The target was a VOC family protein from an Acidimicrobiia bacterium: MQMQTIVYVTDMDRSIEFYERLGFTVDYRGGPVWTAFRGTDGVLALHTVDELPAPGRVALSLVADDTLEKIVVRLARHGVEASSIETQPFGRSTVVQDPDGLPIQINEHAPD

The starting design was a 75-residue minibinder: SYLFEKLNDIYEELKKVKDPKVIMKISQLLSMAYLKRRSLKRKKGMSDKEVDEALKDKEKQSYEMIKELVRKASQ

The predicted pose of the binder on its target:
């Protein structure tokens, strides 16, 4: 599954400058709230907040490589419990937790 | 884009949301919309204007969901 990573930031322009020094290039600016960086397959994005969440400073998600029903069954066979599947405008999602309680969302994107 | 331009209308309230679960829901809606936009541009060669038109209805739905999440979180 491909990774989608969102980092919450308090100053978008300052954060863009930092990630550009790390070698990233802006792919899309969604106004002051959202910036996505160019990558081959995954997503690295920034989301502006006034106060950084604690916990949850970073949101980790995955792009489903199969239907969510098949993924949920596969996860259950390995002892991983997934939430109910939710529908949204651009696809469906389920959530798992890592052993330390980190929420990881698994997104099934609508077909092209 | 309809979605990202309309977010400017509520930006000050949007950035004040403190609940990590709500922030995550909002960010995932934005990420999924962005990824669809990127996919149409890369895989189907669509222009920005073609993508904007193709996604407008679903972007409006996403915007209304975000607006409601922000409204509830402000209480």
């Amino acid at each position: 599954m491909q990774m989608q990573t969102i980092v919450y930031v308090t100053d978008m322009d300052r954060s863009i400058e930092f990630y550009e020094r790390l070698g990233f290039t802006v792919d899309y600016r969604g106004g002051p709230v959202w910036t996505a960086f160019r990558g081959t397959d995954g997503v690295l994005a920034l989301h502006t907040v006034d106060e950084l969440p604690a916990p949850g400073r970073v949101a980790l998600s995955l792009v489903a490589d199969d239907t969510l029903e098949k993924i949920v069954v596969r996860l259950a066979r390995h002892g991983v419990e997934a939430s109910s599947i939710e529908t949204q405008p651009f696809g469906r999602s389920t959530v798992v937790q890592d052993p330390d309680g980190l929420p990881i969302q698994i997104n099934e994107h609508a077909p092209d | 884009s309809y979605l990202f331009e309309k977010l400017n209308d509520i930006y000050e309230e949007l950035k004040k949301v403190k609940d990590p679960k709500v922030i995550m829901k909002i960010s995932q809606l934005l990420s999924m919309a962005y990824l669809k936009r990127r996919s149409l541009k890369r895989k189907k060669g669509m222009s920005d204007k073609e993508v904007d038109e193709a996604l407008k209805d679903k972007e409006k739905q996403s915007y209304e969901m975000i607006k409601e999440l922000v409204r509830k979180a402000s209480q």

The site lay across the target's strands and neighboring loops, offering aromatic surfaces (Tyr8, Tyr28, Trp34, His47, Phe90), a polar patch (Ser61, Gln105, Asn107) and acidic residues (Asp27, Asp50, Glu51, Asp112). The binder's second helix made most of the contacts, flanked by its first and third. All structures and mutational effects described here came from computational prediction, not experiment. Residues below belong to the binder unless marked as the target's, and each mutant was built from, and compared with, the best design so far.

Valine in place of Met32, with methionine in place of Ala33, was computed to be unfavorable. Met32 had reached the target's Phe90, Gly91, Asn107 and His109, whereas the shorter valine kept only Phe90 and His109. Met33 lost the alanine's contact with target Phe90, so either mutation could have been costly.

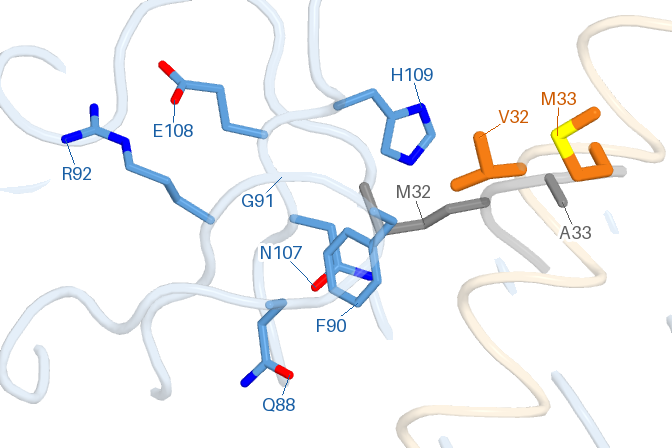
Valine for Met32 and methionine for Ala33 near target Phe90, Asn107 and His109, with old side chains gray, new ones orange and target residues blue. Throughout, dashed lines are the polar contacts of just the one model drawn; the text counts only contacts that most of the models share.

A mutant with phenylalanine in place of Leu7, tyrosine in place of Lys36 and phenylalanine in place of Leu55 scored far below the starting design. It could not be placed reliably on the target. Tyrosine could not reproduce the salt bridge from Lys36 to target Asp112, though the added bulk at any of the three positions may have mattered.

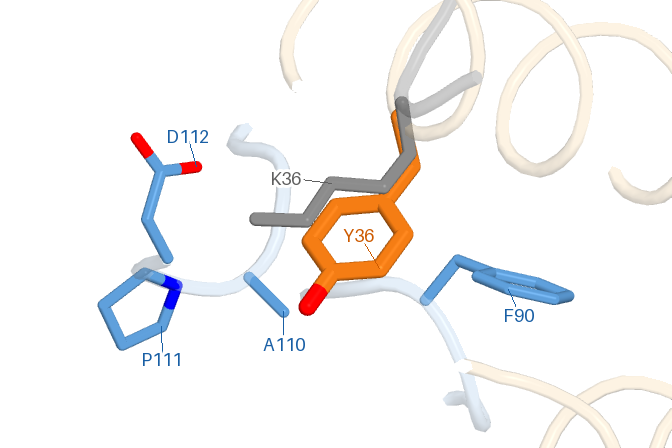
Tyrosine for Lys36 near target Phe90, Pro111 and Asp112.

Lysine in place of Ser27 was predicted to diminish binding, and the binder's position became uncertain. The serine had nestled against the target's Ile6 and Tyr8, hydrogen bonding to the latter. A long, charged side chain probably did not fit there.

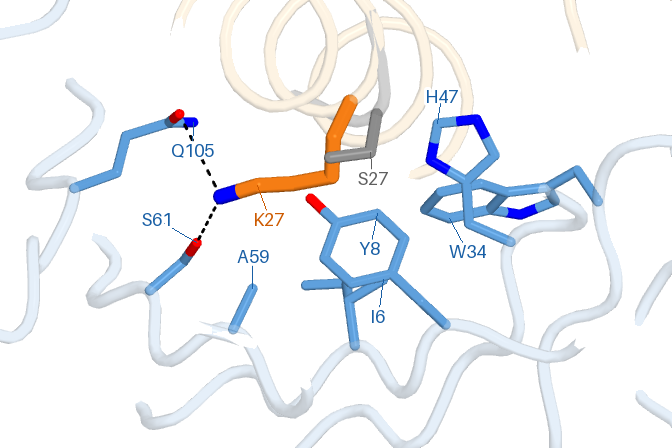
Lysine for Ser27 near target Ile6, Tyr8 and His47.

Methionine in place of Tyr34 was predicted to destabilize the complex. It still lay against the target's Tyr28 and Ala36, but lost Val43 and the hydrogen bond to Asp27, while the binder's Arg38 switched partners. Hydrophobic packing alone apparently could not replace a ring tipped with a hydroxyl.

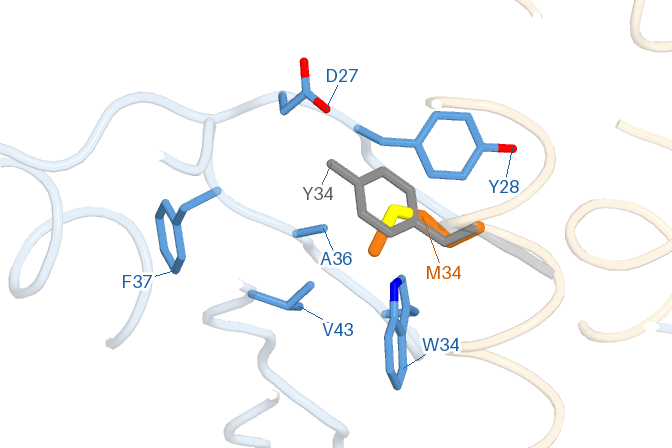
Methionine for Tyr34 near target Asp27, Tyr28, Ala36 and Val43.

Phenylalanine in place of Ile26, glutamine in place of Met32 and aspartate in place of Glu59 together scored below the starting design. Phe26 still met target His47, but Asp59 only grazed target Phe90. Gln32 traded all the methionine's packing for a hydrogen bond to target Gln88, again suggesting that this position needed nonpolar reach.

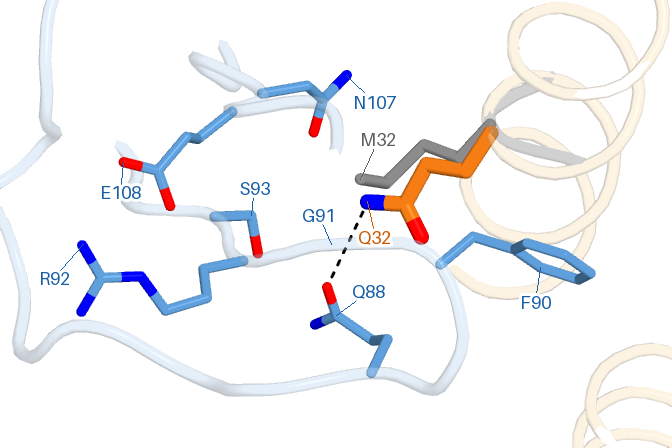
Glutamine for Met32 near target Gln88, Phe90 and Asn107.

With isoleucine in place of Ser27 and asparagine in place of Ser31, the mutant was computed to be unfavorable. No dependable arrangement of the two chains emerged. Isoleucine lacked the hydroxyl that had bonded to target Tyr8, and asparagine added polar bulk beside target Trp34, but their effects could not be separated.

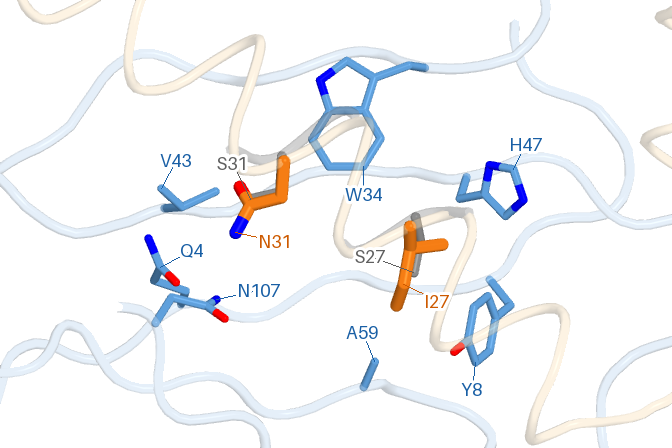
Isoleucine for Ser27 and asparagine for Ser31 near target Gln4, Tyr8 and Trp34.

Arginine in place of Tyr34, alongside lysine in place of Glu59, was predicted to diminish binding greatly. The docking was too uncertain to read new contacts. Arginine may have suited the target's Ala36 and Val43 poorly, and the charge reversal beside target Phe90 could also have contributed.

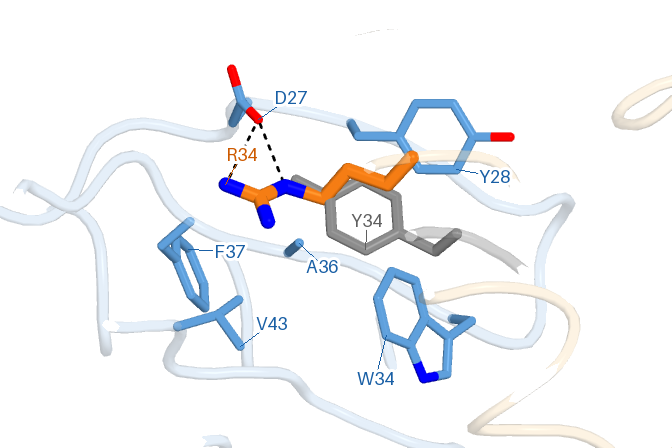
Arginine for Tyr34 near target Asp27, Tyr28, Ala36 and Val43.

Leucine in place of Tyr11, isoleucine in place of Leu14 and tyrosine in place of Ser27 were predicted to destabilize the complex severely, leaving no trustworthy placement. The first two altered residues that had covered target Val33. The third put a large ring where a serine had fitted, plausibly crowding the target's Ile6 and Tyr8.

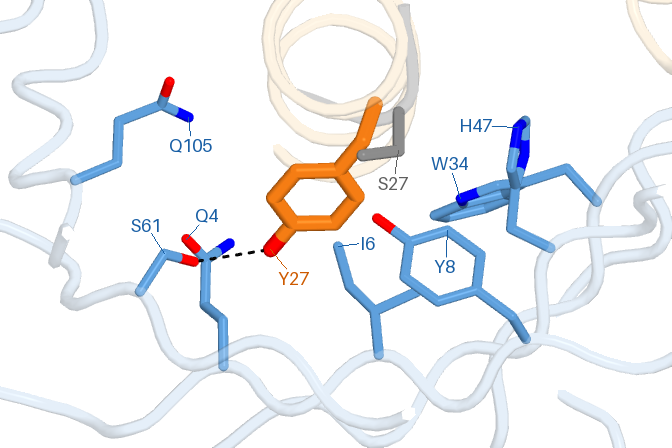
Tyrosine for Ser27 near target Ile6, Tyr8 and His47.

Methionine in place of Leu30, paired with leucine in place of Lys44, was predicted to boost binding. Leu30 had touched only the target's Trp34, while the flexible methionine also reached Val33 and His47. Leu44 gave up the lysine's contact with target Asp112. The broader packing seemed the likelier cause, though neither mutation was tested alone. Both were kept in the new best design so far.

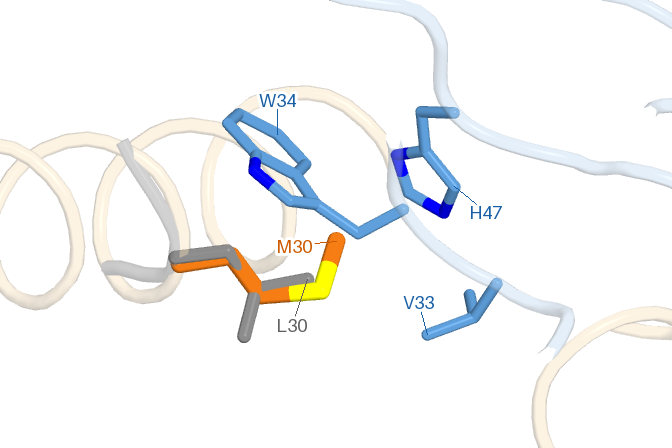
Methionine for Leu30 near target Val33, Trp34 and His47.

Histidine in place of Ser1 and arginine in place of Lys15 scored below the best design so far. His1 settled against target Tyr28, which Arg37 no longer touched. Arg15 retained the salt bridge and backbone hydrogen bond to target Asp50 but lost target Val49. These small shifts did not clearly explain the decline.

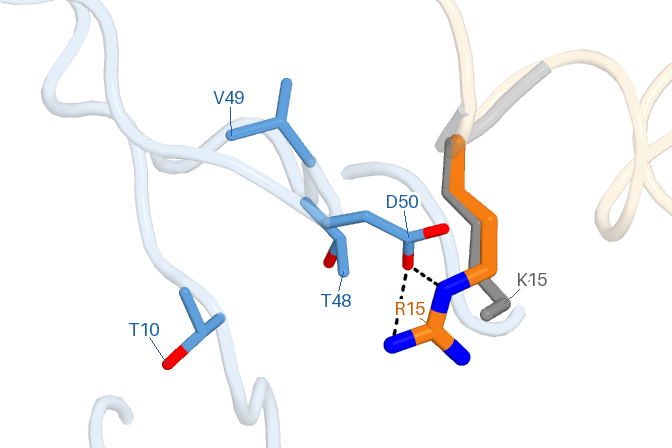
Arginine for Lys15 near target Val49 and Asp50.

Asparagine in place of Gln28 was computed to be favorable and was carried forward. Though one carbon shorter, it preserved the hydrogen bonds to the target's Ser61 and Asn107 and the packing on Gln105. Nearby, Met24 gained contact with target Ile104, and Ser31 bonded to target Gln4. The shorter amide may have let the helix sit more snugly.

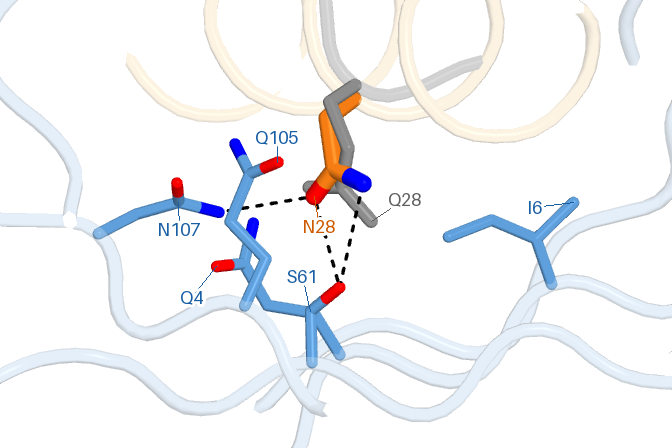
Asparagine for Gln28 near target Ser61, Gln105 and Asn107.

Leucine in place of Ser31, with arginine in place of Ser39, scored about level with the best design so far and was not kept. Leu31 exchanged a hydrogen bond for packing across the target's Gln4, Ile6 and Trp34. Arg39 formed a salt bridge to target Asp112 and bonded to the backbone of target Ala110. However, Tyr34 lost target Val43, and Arg38 lost its bonds to the target's Asp41 and Gly42 backbone, perhaps offsetting those gains.

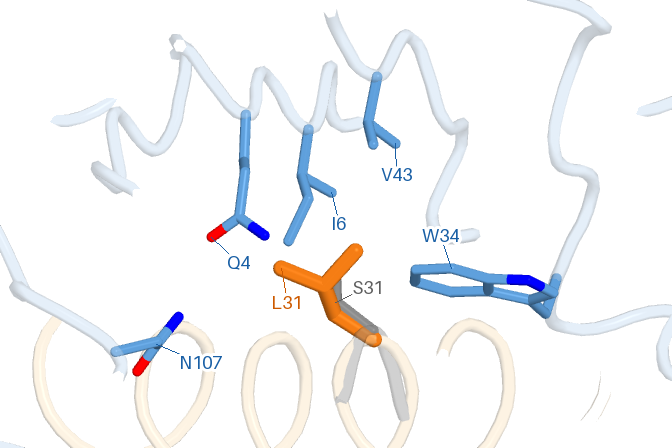
Leucine for Ser31 near target Gln4, Ile6 and Trp34.

Phenylalanine in place of Tyr11 and lysine in place of Asn28 were predicted to diminish binding. Phe11 retained the tyrosine's contacts with the target's Pro32, Val33 and Thr48. Lys28 was the likelier culprit: it still touched the target's Gln105 but lost the hydrogen bonds to Ser61 and Asn107, which an amide, both donor and acceptor, had supplied.

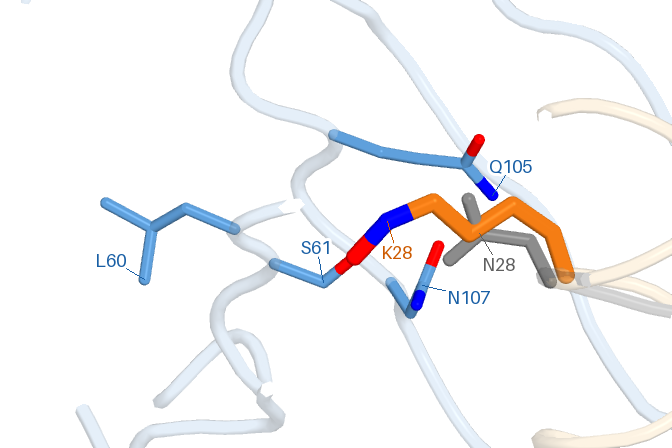
Lysine for Asn28 near target Ser61, Gln105 and Asn107.

Combining phenylalanine in place of Met30 with alanine in place of Ser62 was computed to be roughly neutral, so neither was adopted. The ring covered the same target residues as the methionine, and Ala62 rested on target Pro89. Elsewhere, small gains and losses appeared to balance.

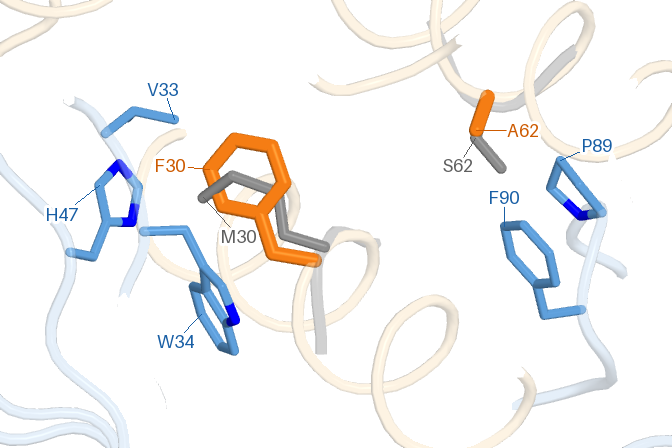
Phenylalanine for Met30 and alanine for Ser62 near target Val33, Trp34, His47 and Pro89.

Alanine in place of Ile26, together with isoleucine in place of Ser27, scored far below the best design so far. The mutant had no convincing position on the target. Ile26 had packed on target His47, and Ser27 by then hydrogen bonded to that same ring, so the pair probably undermined both interactions.

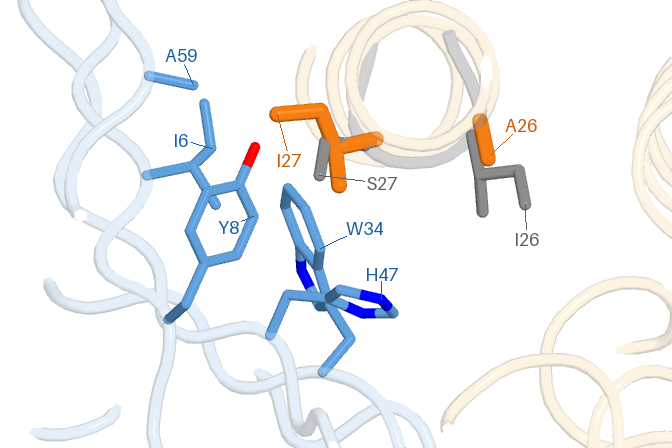
Isoleucine for Ser27 and alanine for Ile26 near target Ile6, Tyr8 and His47.

Threonine in place of Ser1 and glutamine in place of Tyr34 were computed to be strongly unfavorable. Thr1 kept a hydrogen bond to target Tyr28 and added packing there. Gln34 lost the target's Asp27, Trp34 and Val43, and Arg38 again lost its backbone partners. As with methionine, the missing tyrosine was the most plausible explanation.

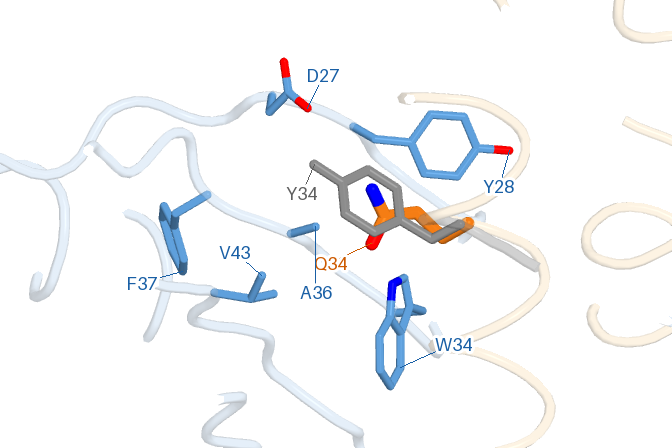
Glutamine for Tyr34 near target Asp27, Tyr28, Trp34 and Val43.

Arginine in place of Met24, leucine in place of Ser31 and valine in place of Leu55 were predicted to stabilize the complex greatly, and all were kept. Leu31 again spanned the target's Gln4, Ile6 and Trp34, this time with the Tyr34 contacts intact. Arg24 touched only target Pro103, Val55 withdrew from target Phe90, and Leu29 shifted onto the target's Pro89 and Phe90. Because Leu31 had earlier appeared in a neutral pair, it could not take sole credit, and the contacts did not fully explain so large a gain.

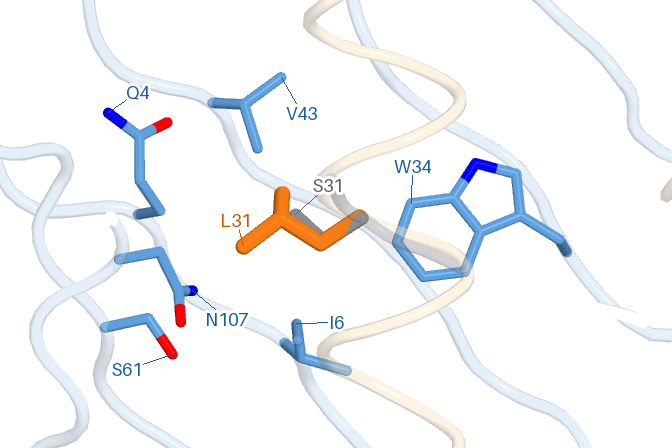
Leucine for Ser31 near target Gln4, Ile6 and Trp34.

That mutant was the best design overall, scoring far above the start with a confidently predicted interface. It carried Arg24, Asn28, Met30, Leu31, Leu44 and Val55: SYLFEKLNDIYEELKKVKDPKVIRKISNLMLMAYLKRRSLKRKLGMSDKEVDEAVKDKEKQSYEMIKELVRKASQ

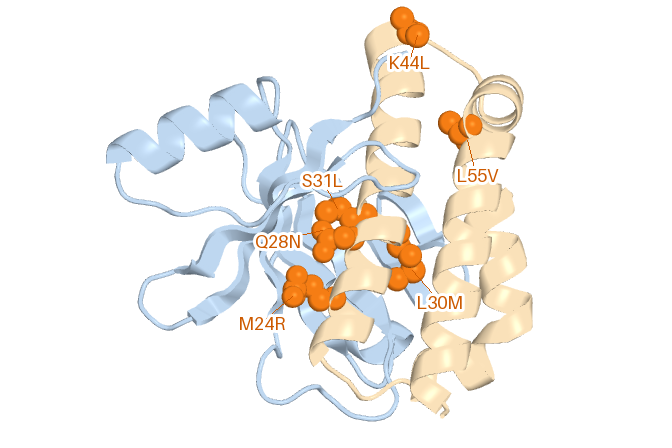
The final complex, with the target pale blue, the binder pale orange and side chains that differ from the start as orange spheres.

For this target, the predictions favored an interface carried by the second helix. Position 27 suited a small hydroxyl side chain beside the target's Tyr8 and His47, and position 28 a short amide for the target's Ser61 and Asn107. Position 34 suited tyrosine, packing on target Tyr28 while bonding to target Asp27. On less direct evidence, the predictions favored methionine or phenylalanine at 30 and leucine at 31 around target Trp34, and methionine at 32 against the target's Phe90 and His109. At the edges, Lys15, Lys18 and Lys36 paired with the target's Asp50, Glu51 and Asp112, respectively. The mutations to avoid were larger side chains at 27, replacements of Tyr34, shorter or polar residues at 32 and lysine at 28, although several of these were tested only alongside other changes.